The target was the circadian clock protein KaiB from Candidatus Accumulibacter, possibly one domain of it, with the sequence: MSKLQLTLYVAGVNDEIRQQVASLGRTMDTEVGLDNWVLDVVDVLEEPEKALQGDVFATPTLVRLVPLPVLKLLGAISQSEKILSIIASDGTGGEGG
The starting point was a 64-residue minibinder with the sequence: SEKQYLVNFPDGKAALFIFDENNKLIDIIKLDEGVSEEKLKEMLKEIEEGMKKFEEAKKKLLSQ

The two are predicted to dock like this:
Amino acid sequence: MSKLQLTLYVAGVNDEIRQQVASLGRTMDTEVGLDNWVLDVVDVLEEPEKALQGDVFATPTLVRLVPLPVLKLLGAISQSEKILSIIASDGTGGEGG
Amino acid sequence: SEKQYLVNFPDGKAALFIFDENNKLIDIIKLDEGVSEEKLKEMLKEIEEGMKKFEEAKKKLLSQ
Repeated sequence: MSKLQLTLYVAGVNDEIRQQVASLGRTMDTEVGLDNWVLDVVDVLEEPEKALQGDVFATPTLVRLVPLPVLKLLGAISQSEKILSIIASDGTGGEGG
Repeated sequence: SEKQYLVNFPDGKAALFIFDENNKLIDIIKLDEGVSEEKLKEMLKEIEEGMKKFEEAKKKLLSQ
């Protein structure tokens, strides 16, 4: 299983975003284990070209780059262990595999 | 190759939108029972509009 690679695109980094990132990290530790995931945070206000290169048209957007296929989460990220468990799976879409 | 958008609606229900590499819709997969068809159509329009705006912005960036 490839290491889970995530990028979170935000418009400005504030305390709410930092708390959401921490909560996301705790969920990933639970779902895939320490050292089995990596998260990069991109502030599109500071780095707008990265949002264009990443094919991201809304914020916040959580992108799973690995495993393929690339999966983009639109909507709330901090309240949904179900959705994050889907993202952490190997791309089979929650079919129990 | 495929582009997949996982959408978490405000009511906690989810759907997966699958597009080909040319931004044409392949399928919409409801991940929960009772996902509103009207909300699916609204979200599809938002994703397609976002893809269109993104392609236009990308063209401008590359042409400079």
Everything reported here, structures and outcomes alike, was computed rather than measured: binding was predicted from a model's own rating of the interface.

The first design carried two mutations, Y5W and I47Y, on the starting binder, which served as the first working design. Tyr5, in the binder's first strand, packed against the target's Phe57, Lys72 and Leu74; Ile47, in its helix, packed against the target's Phe57 and Leu74. Given Y5W and I47Y, the variant was expected to fall far short of the working design in binding the target. Neither new side chain could be placed reliably, so no new contacts could be read. Both changes added bulk against the same two target residues, which may have overfilled that region, but the pair was not separated. The working design stayed as it was.

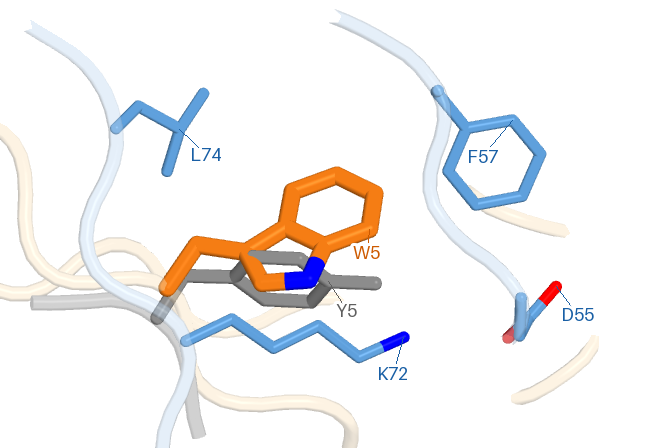
Close-up of Y5W, with the old side chain in gray, the new one in orange and the target's Asp55, Phe57, Lys72 and Leu74 in blue. The close-ups each come from a single predicted structure, whose polar contacts are dashed; some don't hold up in repeat predictions, and the text doesn't count them.

The second design tested M51I in the binder's helix, where Met51 only grazed the target's Phe57. The M51I variant was predicted to bind more weakly than the working design, which was kept. Ile51 made the same marginal contact with Phe57 as Met51 had, so the contacts did not explain the loss.

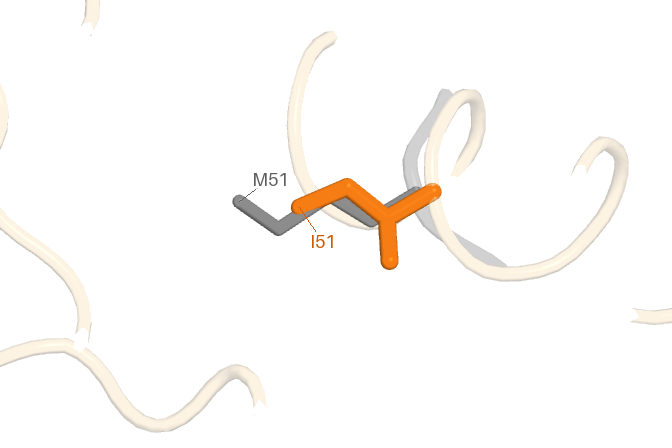
Close-up of M51I, where no target residue is close enough to be drawn.

The third design returned to the first strand with Y5L alone, replacing the tyrosine that packed against the target's Phe57, Lys72 and Leu74. Were the binder to take on Y5L, the predicted result would be a large loss of binding. The mutation was dropped. The model gave no trustworthy placement for Leu5. Leucine is nonpolar but has no aromatic ring, and losing the ring beside Phe57 and Lys72 was a plausible cause.

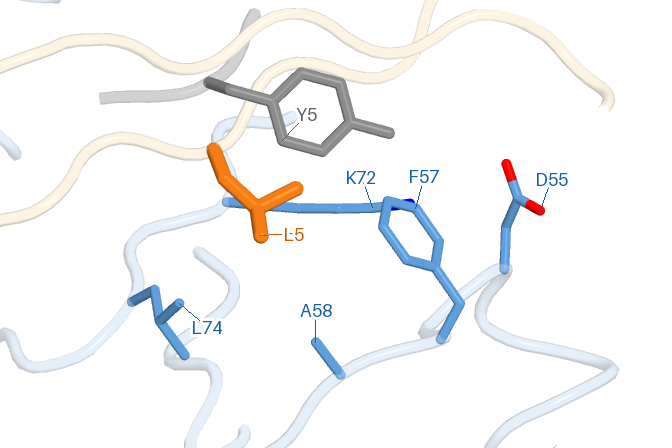
Close-up of Y5L, with the target's Asp55, Phe57, Ala58, Lys72 and Leu74 drawn.

The fourth design combined K3Y and L6W, both in the first strand. Lys3 came only marginally near the target's Asp55. Leu6 was far more engaged: it packed against the target's Leu71, Leu73, Ile83, Ile86 and Ile87, and its backbone hydrogen-bonded with the backbones of Lys72 and Leu74. Given K3Y and L6W, the variant was expected to fall far short of the working design in binding the target, and neither mutation was retained. The predicted complex was too uncertain to assign contacts to either new residue. Tryptophan's size may have been too much for the space Leu6 occupied, though this pair could not show which mutation mattered.

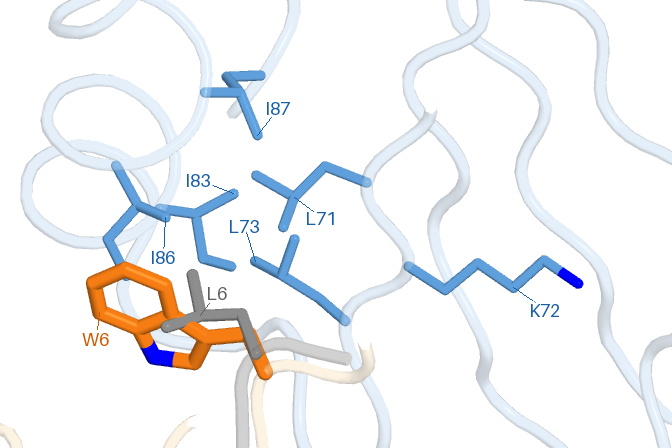
Close-up of L6W, with the target's Leu71, Lys72, Leu73, Ile83, Ile86 and Ile87 drawn.

The fifth design paired N8M in the first strand with F54Y in the helix. Asn8 packed against the target's Ile83, its side chain hydrogen-bonded to the backbone of Ala76, and its own backbone paired with that of Leu74. Phe54 packed against the target's Leu52 and Asp55. The variant with N8M and F54Y was predicted to bind more weakly than the working design, so both were set aside. The binder shifted on the target. Met8 packed against Leu73, Lys82 and Ile83, while Tyr54 packed against Ala51, Val56 and Phe57 and hydrogen-bonded to the backbones of Ala51 and Val56. Elsewhere, Gln4 lost its contact with the target's Pro69 and its backbone bond with Lys72, and Leu6 lost Ile83. Those losses may have outweighed the gains, but the two mutations were not tested apart.

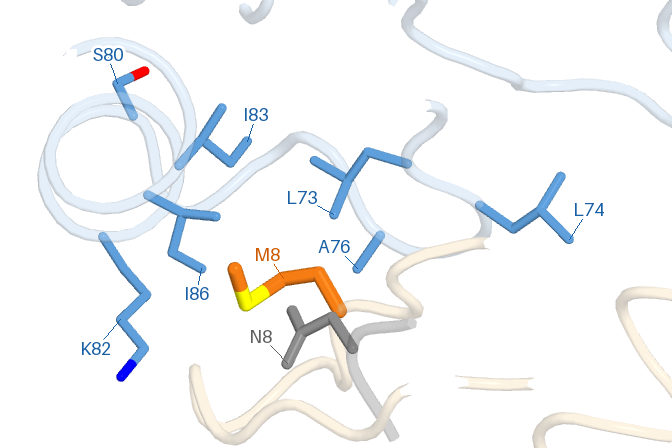
Close-up of N8M, with the target's Leu73, Leu74, Ala76, Ser80, Lys82, Ile83 and Ile86 drawn.

The sixth design changed Leu6 alone, to methionine, at the strand position surrounded by the target's Leu71, Leu73, Ile83, Ile86 and Ile87. Were the binder to take on L6M, the predicted result would be a large loss of binding, and the working design went forward unchanged. No dependable position emerged for Met6. Methionine is also nonpolar and similar in size, so the loss may have reflected its different, more flexible shape.

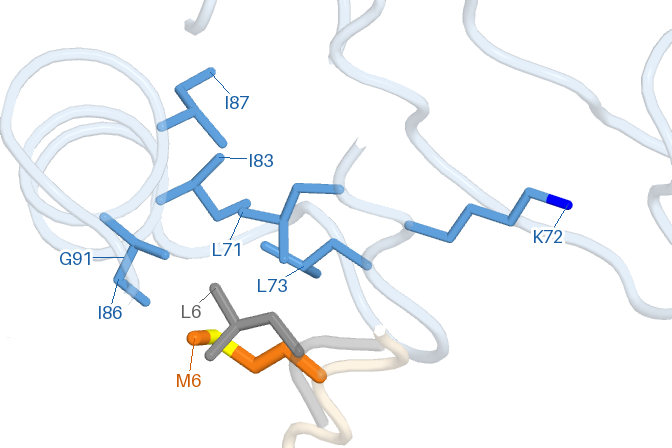
Close-up of L6M, with the target's Leu71, Lys72, Leu73, Ile83, Ile86, Ile87 and Gly91 drawn.

The seventh design tested L6W without the earlier change at position 3, replacing the same well-packed leucine. Given L6W, the variant was expected to fall far short of the working design in binding the target, and the leucine remained. Again the new residue's position was unreliable. Tryptophan alone was therefore enough for a large predicted loss, consistent with a site too small for it.

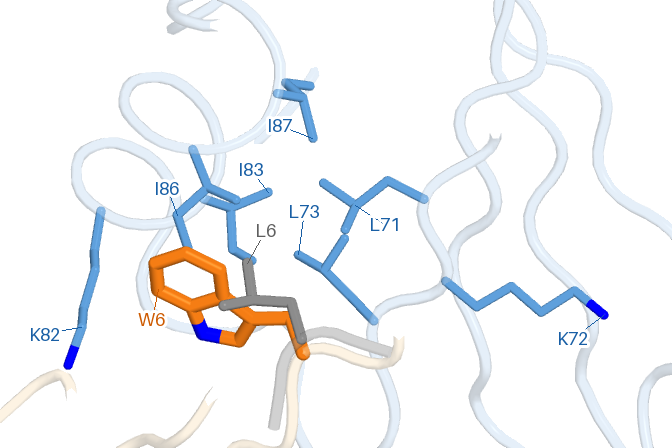
Close-up of L6W, with the target's Leu71, Lys72, Leu73, Lys82, Ile83, Ile86 and Ile87 drawn.

The eighth design joined Q4L in the first strand with A14L in the second. Gln4 packed against the target's Pro69 and shared a backbone hydrogen bond with Lys72; Ala14 only skimmed Ile83. The variant with Q4L and A14L was predicted to bind more tightly than the working design, and both mutations were carried forward. Leu4 packed against Pro69 and Leu71 and made backbone bonds with Val70 and Lys72, while Leu14 packed against Lys82 and Ile83. Leu6 lost its contact with Ile83. Added nonpolar surface probably helped, but the credit could not be divided between the two.

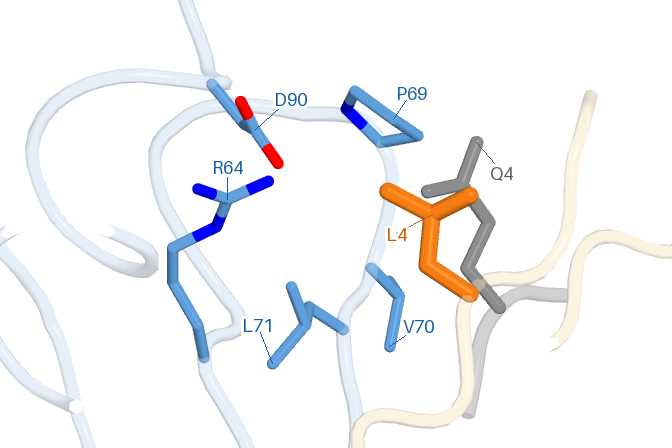
Close-up of Q4L, with the target's Arg64, Pro69, Val70, Leu71 and Asp90 drawn.

The ninth design made I47A in the helix, where Ile47 packed against the target's Phe57 and Leu74. Were the binder to take on I47A, the predicted result would be a large loss of binding, so Ile47 was kept. Ala47 still reached Phe57 but no longer Leu74. Met51 gained packing on Phe57, while Leu4 lost its contact with Leu71 and its backbone bond with Val70. The smaller side chain probably left too little nonpolar surface at this site.

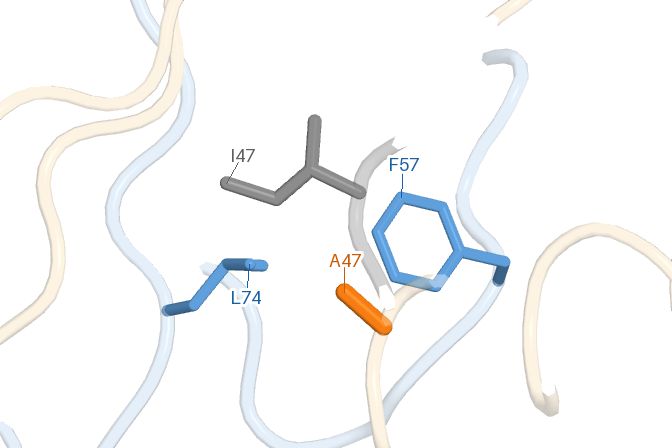
Close-up of I47A, with the target's Phe57 and Leu74 drawn.

The tenth design made V7W in the first strand, where Val7 packed against the target's Leu74. Given V7W, the variant was expected to fall short of the working design in binding the target, and it was not adopted. Trp7 covered both Leu74 and Gly75, and the backbone of Asn8 gained a bond with that of Ala76, but Leu4 lost its backbone bond with Val70. The bulk of tryptophan may have disturbed the strand slightly, at a cost greater than its extra contact.

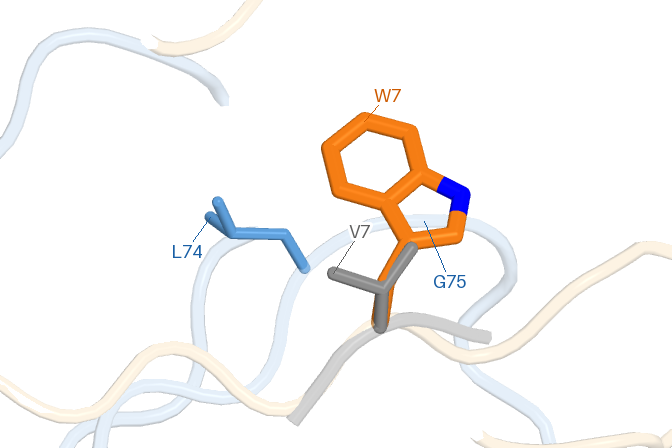
Close-up of V7W, with the target's Leu74 and Gly75 drawn.

The eleventh design made N8I, at the position where Asn8 packed against the target's Ile83 and its side chain hydrogen-bonded to the backbone of Ala76. The N8I variant was predicted to bind more tightly than the working design, and Ile8 was carried forward. The binder shifted, and Ile8 packed against Leu73, Gln79, Ile83 and Ile86, with backbone bonds to Leu74 and Ala76. Leu14 gained Ile86 and Phe19 gained Phe57, whereas Leu4 lost Pro69, Leu71 and its bond with Val70. A nonpolar side chain probably suited these largely nonpolar neighbors better than a polar one.

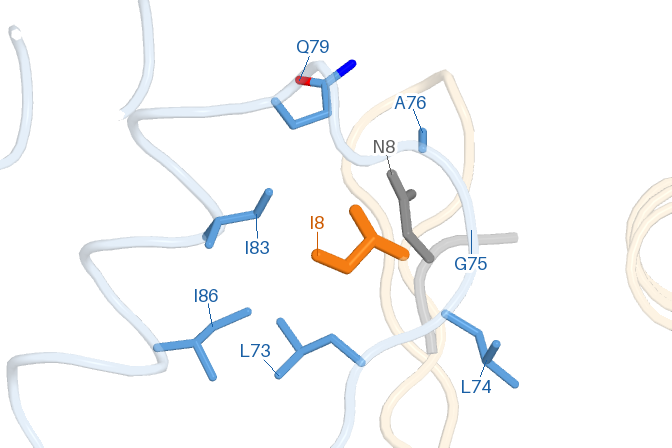
Close-up of N8I, with the target's Leu73, Leu74, Gly75, Ala76, Gln79, Ile83 and Ile86 drawn.

The twelfth design combined L6M with N23G. In the shifted complex, Leu6 packed against the target's Ile86 and kept its backbone bonds with Lys72 and Leu74; Asn23, in a loop, packed against Phe57. Were the binder to take on L6M and N23G, the predicted result would be a large loss of binding, and both were rejected. Met6 held the backbone bonds and packed against Leu73 and Ile86, but Gly23 made no steady contact. Ile8 also lost Gln79 and Ile83, and Phe19 lost Phe57. These scattered losses may have contributed, though the mutations' separate effects remained unknown.

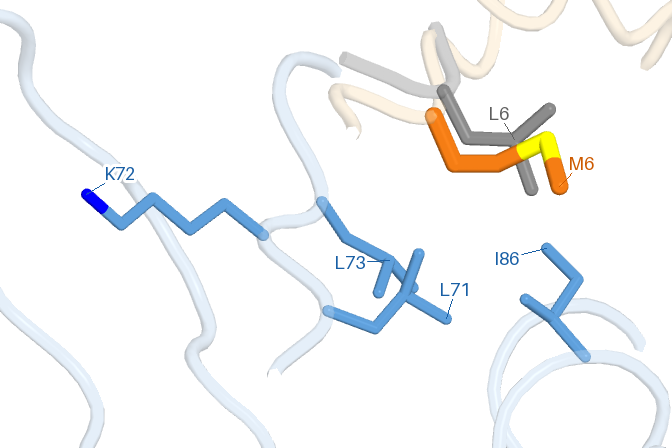
Close-up of L6M, with the target's Leu71, Lys72, Leu73 and Ile86 drawn.

The thirteenth design made G50L in the helix, where the backbone of Gly50 hydrogen-bonded with that of the target's Thr59. Given G50L, the variant was expected to fall far short of the working design in binding the target, and Gly50 was retained. The new complex could not be modelled with confidence. Glycine has no side chain, so the likely problem was leucine's bulk at a close approach.

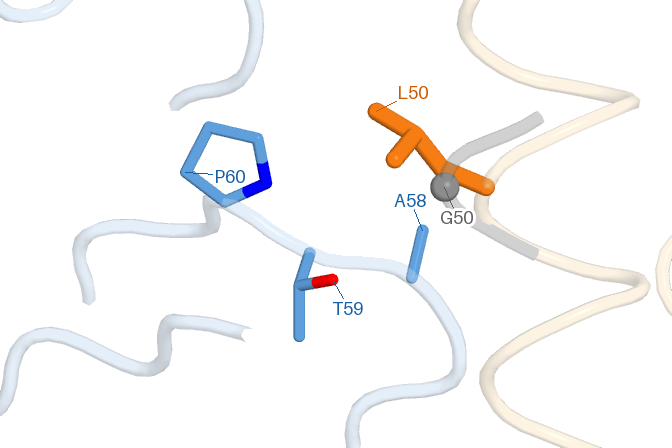
Close-up of G50L, laid onto the earlier design's pose, with the target's Ala58, Thr59 and Pro60 drawn.

The fourteenth design combined Y5M and F19I. Tyr5 packed against the target's Phe57, Lys72 and Leu74, and Phe19, in the second strand, also packed against Phe57. The variant with Y5M and F19I was predicted to bind much more weakly than the working design, which was left unaltered. Neither replacement had a reliable predicted position. Both mutations removed an aromatic ring near Phe57, a plausible shared cause, but their effects were not separated.

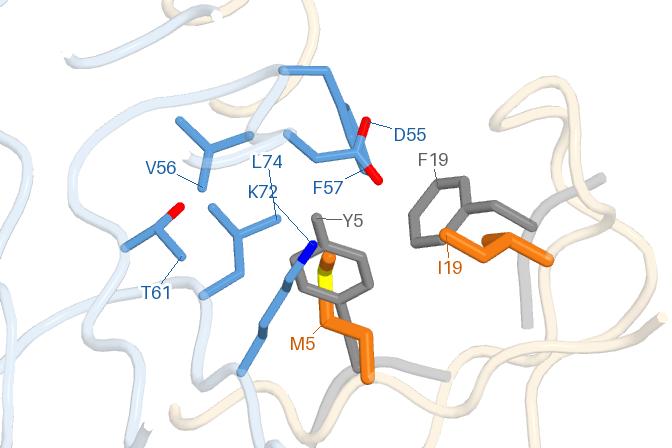
Close-up of Y5M and F19I, with the target's Asp55, Val56, Phe57, Thr61, Lys72 and Leu74 drawn.

The fifteenth design made L14A, restoring the starting residue at a second-strand position where Leu14 packed against the target's Lys82 and Ile86. Were the binder to take on L14A, the predicted result would be an improvement in binding, and Ala14 was carried forward. Ala14 itself only brushed Lys82 and Ile86, but the binder shifted: Lys3 formed a salt bridge with Asp55, and Leu4 regained Leu71 and its backbone bond with Lys72. Ile8 lost its backbone bonds and its contact with Gln79. The smaller residue may have let the first strand settle more favorably.

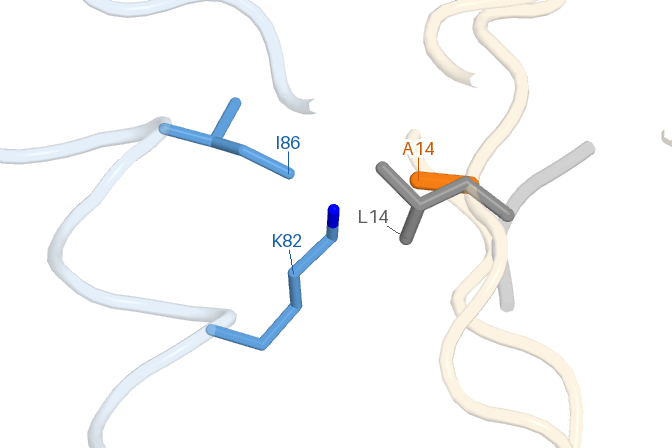
Close-up of L14A, with the target's Lys82 and Ile86 drawn.

The sixteenth design changed two neighboring loop residues, L31F and D32N. Leu31 packed against the target's Ile86, and Asp32 formed a salt bridge with Lys82. Given L31F and D32N, the variant was expected to fall far short of the working design in binding the target, and neither was accepted. Phe31 found no steady contact, and Asn32 merely approached Lys82. Ile8 lost Leu73, and Met51 lost Phe57. Asparagine is uncharged and cannot form the salt bridge, a likely part of the loss, though L31F was changed alongside it.

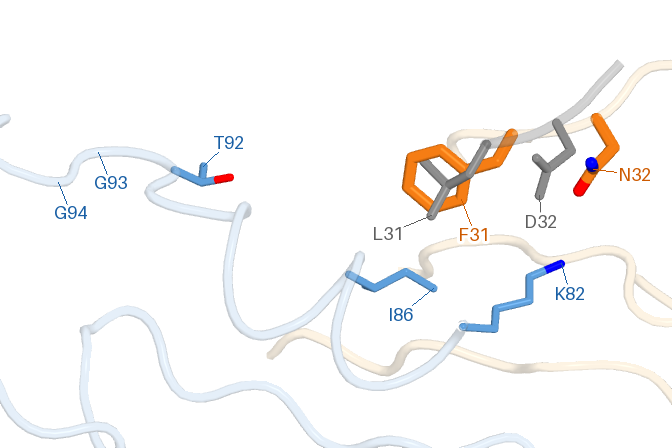
Close-up of L31F and D32N, with the target's Lys82, Ile86, Thr92, Gly93 and Gly94 drawn.

The best design overall was therefore the one reached with L14A, which differed from the starting binder by Q4L and N8I and was predicted to bind much more tightly. Its sequence was: SEKLYLVIFPDGKAALFIFDENNKLIDIIKLDEGVSEEKLKEMLKEIEEGMKKFEEAKKKLLSQ

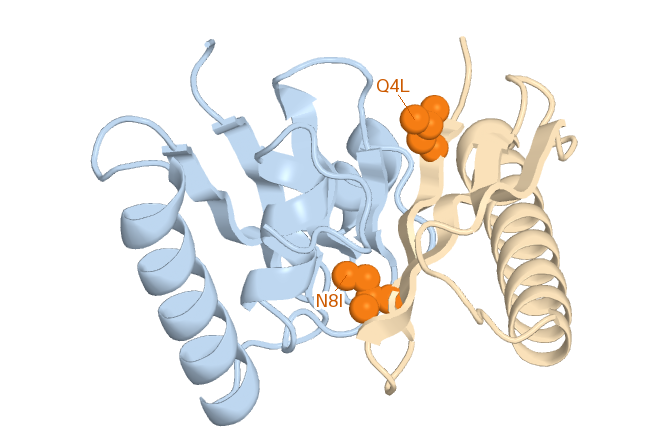
The whole final complex, with the target in pale blue, the binder in pale orange and the side chains that differ from the start shown as orange spheres.

Overall, the predictions favored a binder whose first strand pairs with the target's Lys72 and Leu74 and presents nonpolar side chains to Leu71, Leu73, Ile83 and Ile86. Leucine was favored at position 6, where methionine and tryptophan each failed alone. Isoleucine was favored over asparagine at position 8; methionine there was tested only alongside F54Y. Leucine at position 4 belonged to the best design, but its effect was never isolated. Tyrosine was favored at position 5, beside the target's Phe57 and Lys72: leucine failed alone, and tryptophan and methionine failed in pairs.

In the helix, the predictions favored isoleucine at position 47, glycine at position 50 and methionine at position 51, the last without a clear contact-based reason. Charge appeared to matter at the edges, where Lys3 met the target's Asp55 and Asp32 met its Lys82, although neither was tested alone. The binder's Glu55 lay near Asp55, a like-charge pairing that no design examined. The changes to avoid were excess bulk at positions 6, 7 and 50, a cut to alanine at position 47, and the assumption that more contact always helps: alanine was favored over leucine at position 14 once Leu4 and Ile8 were in place.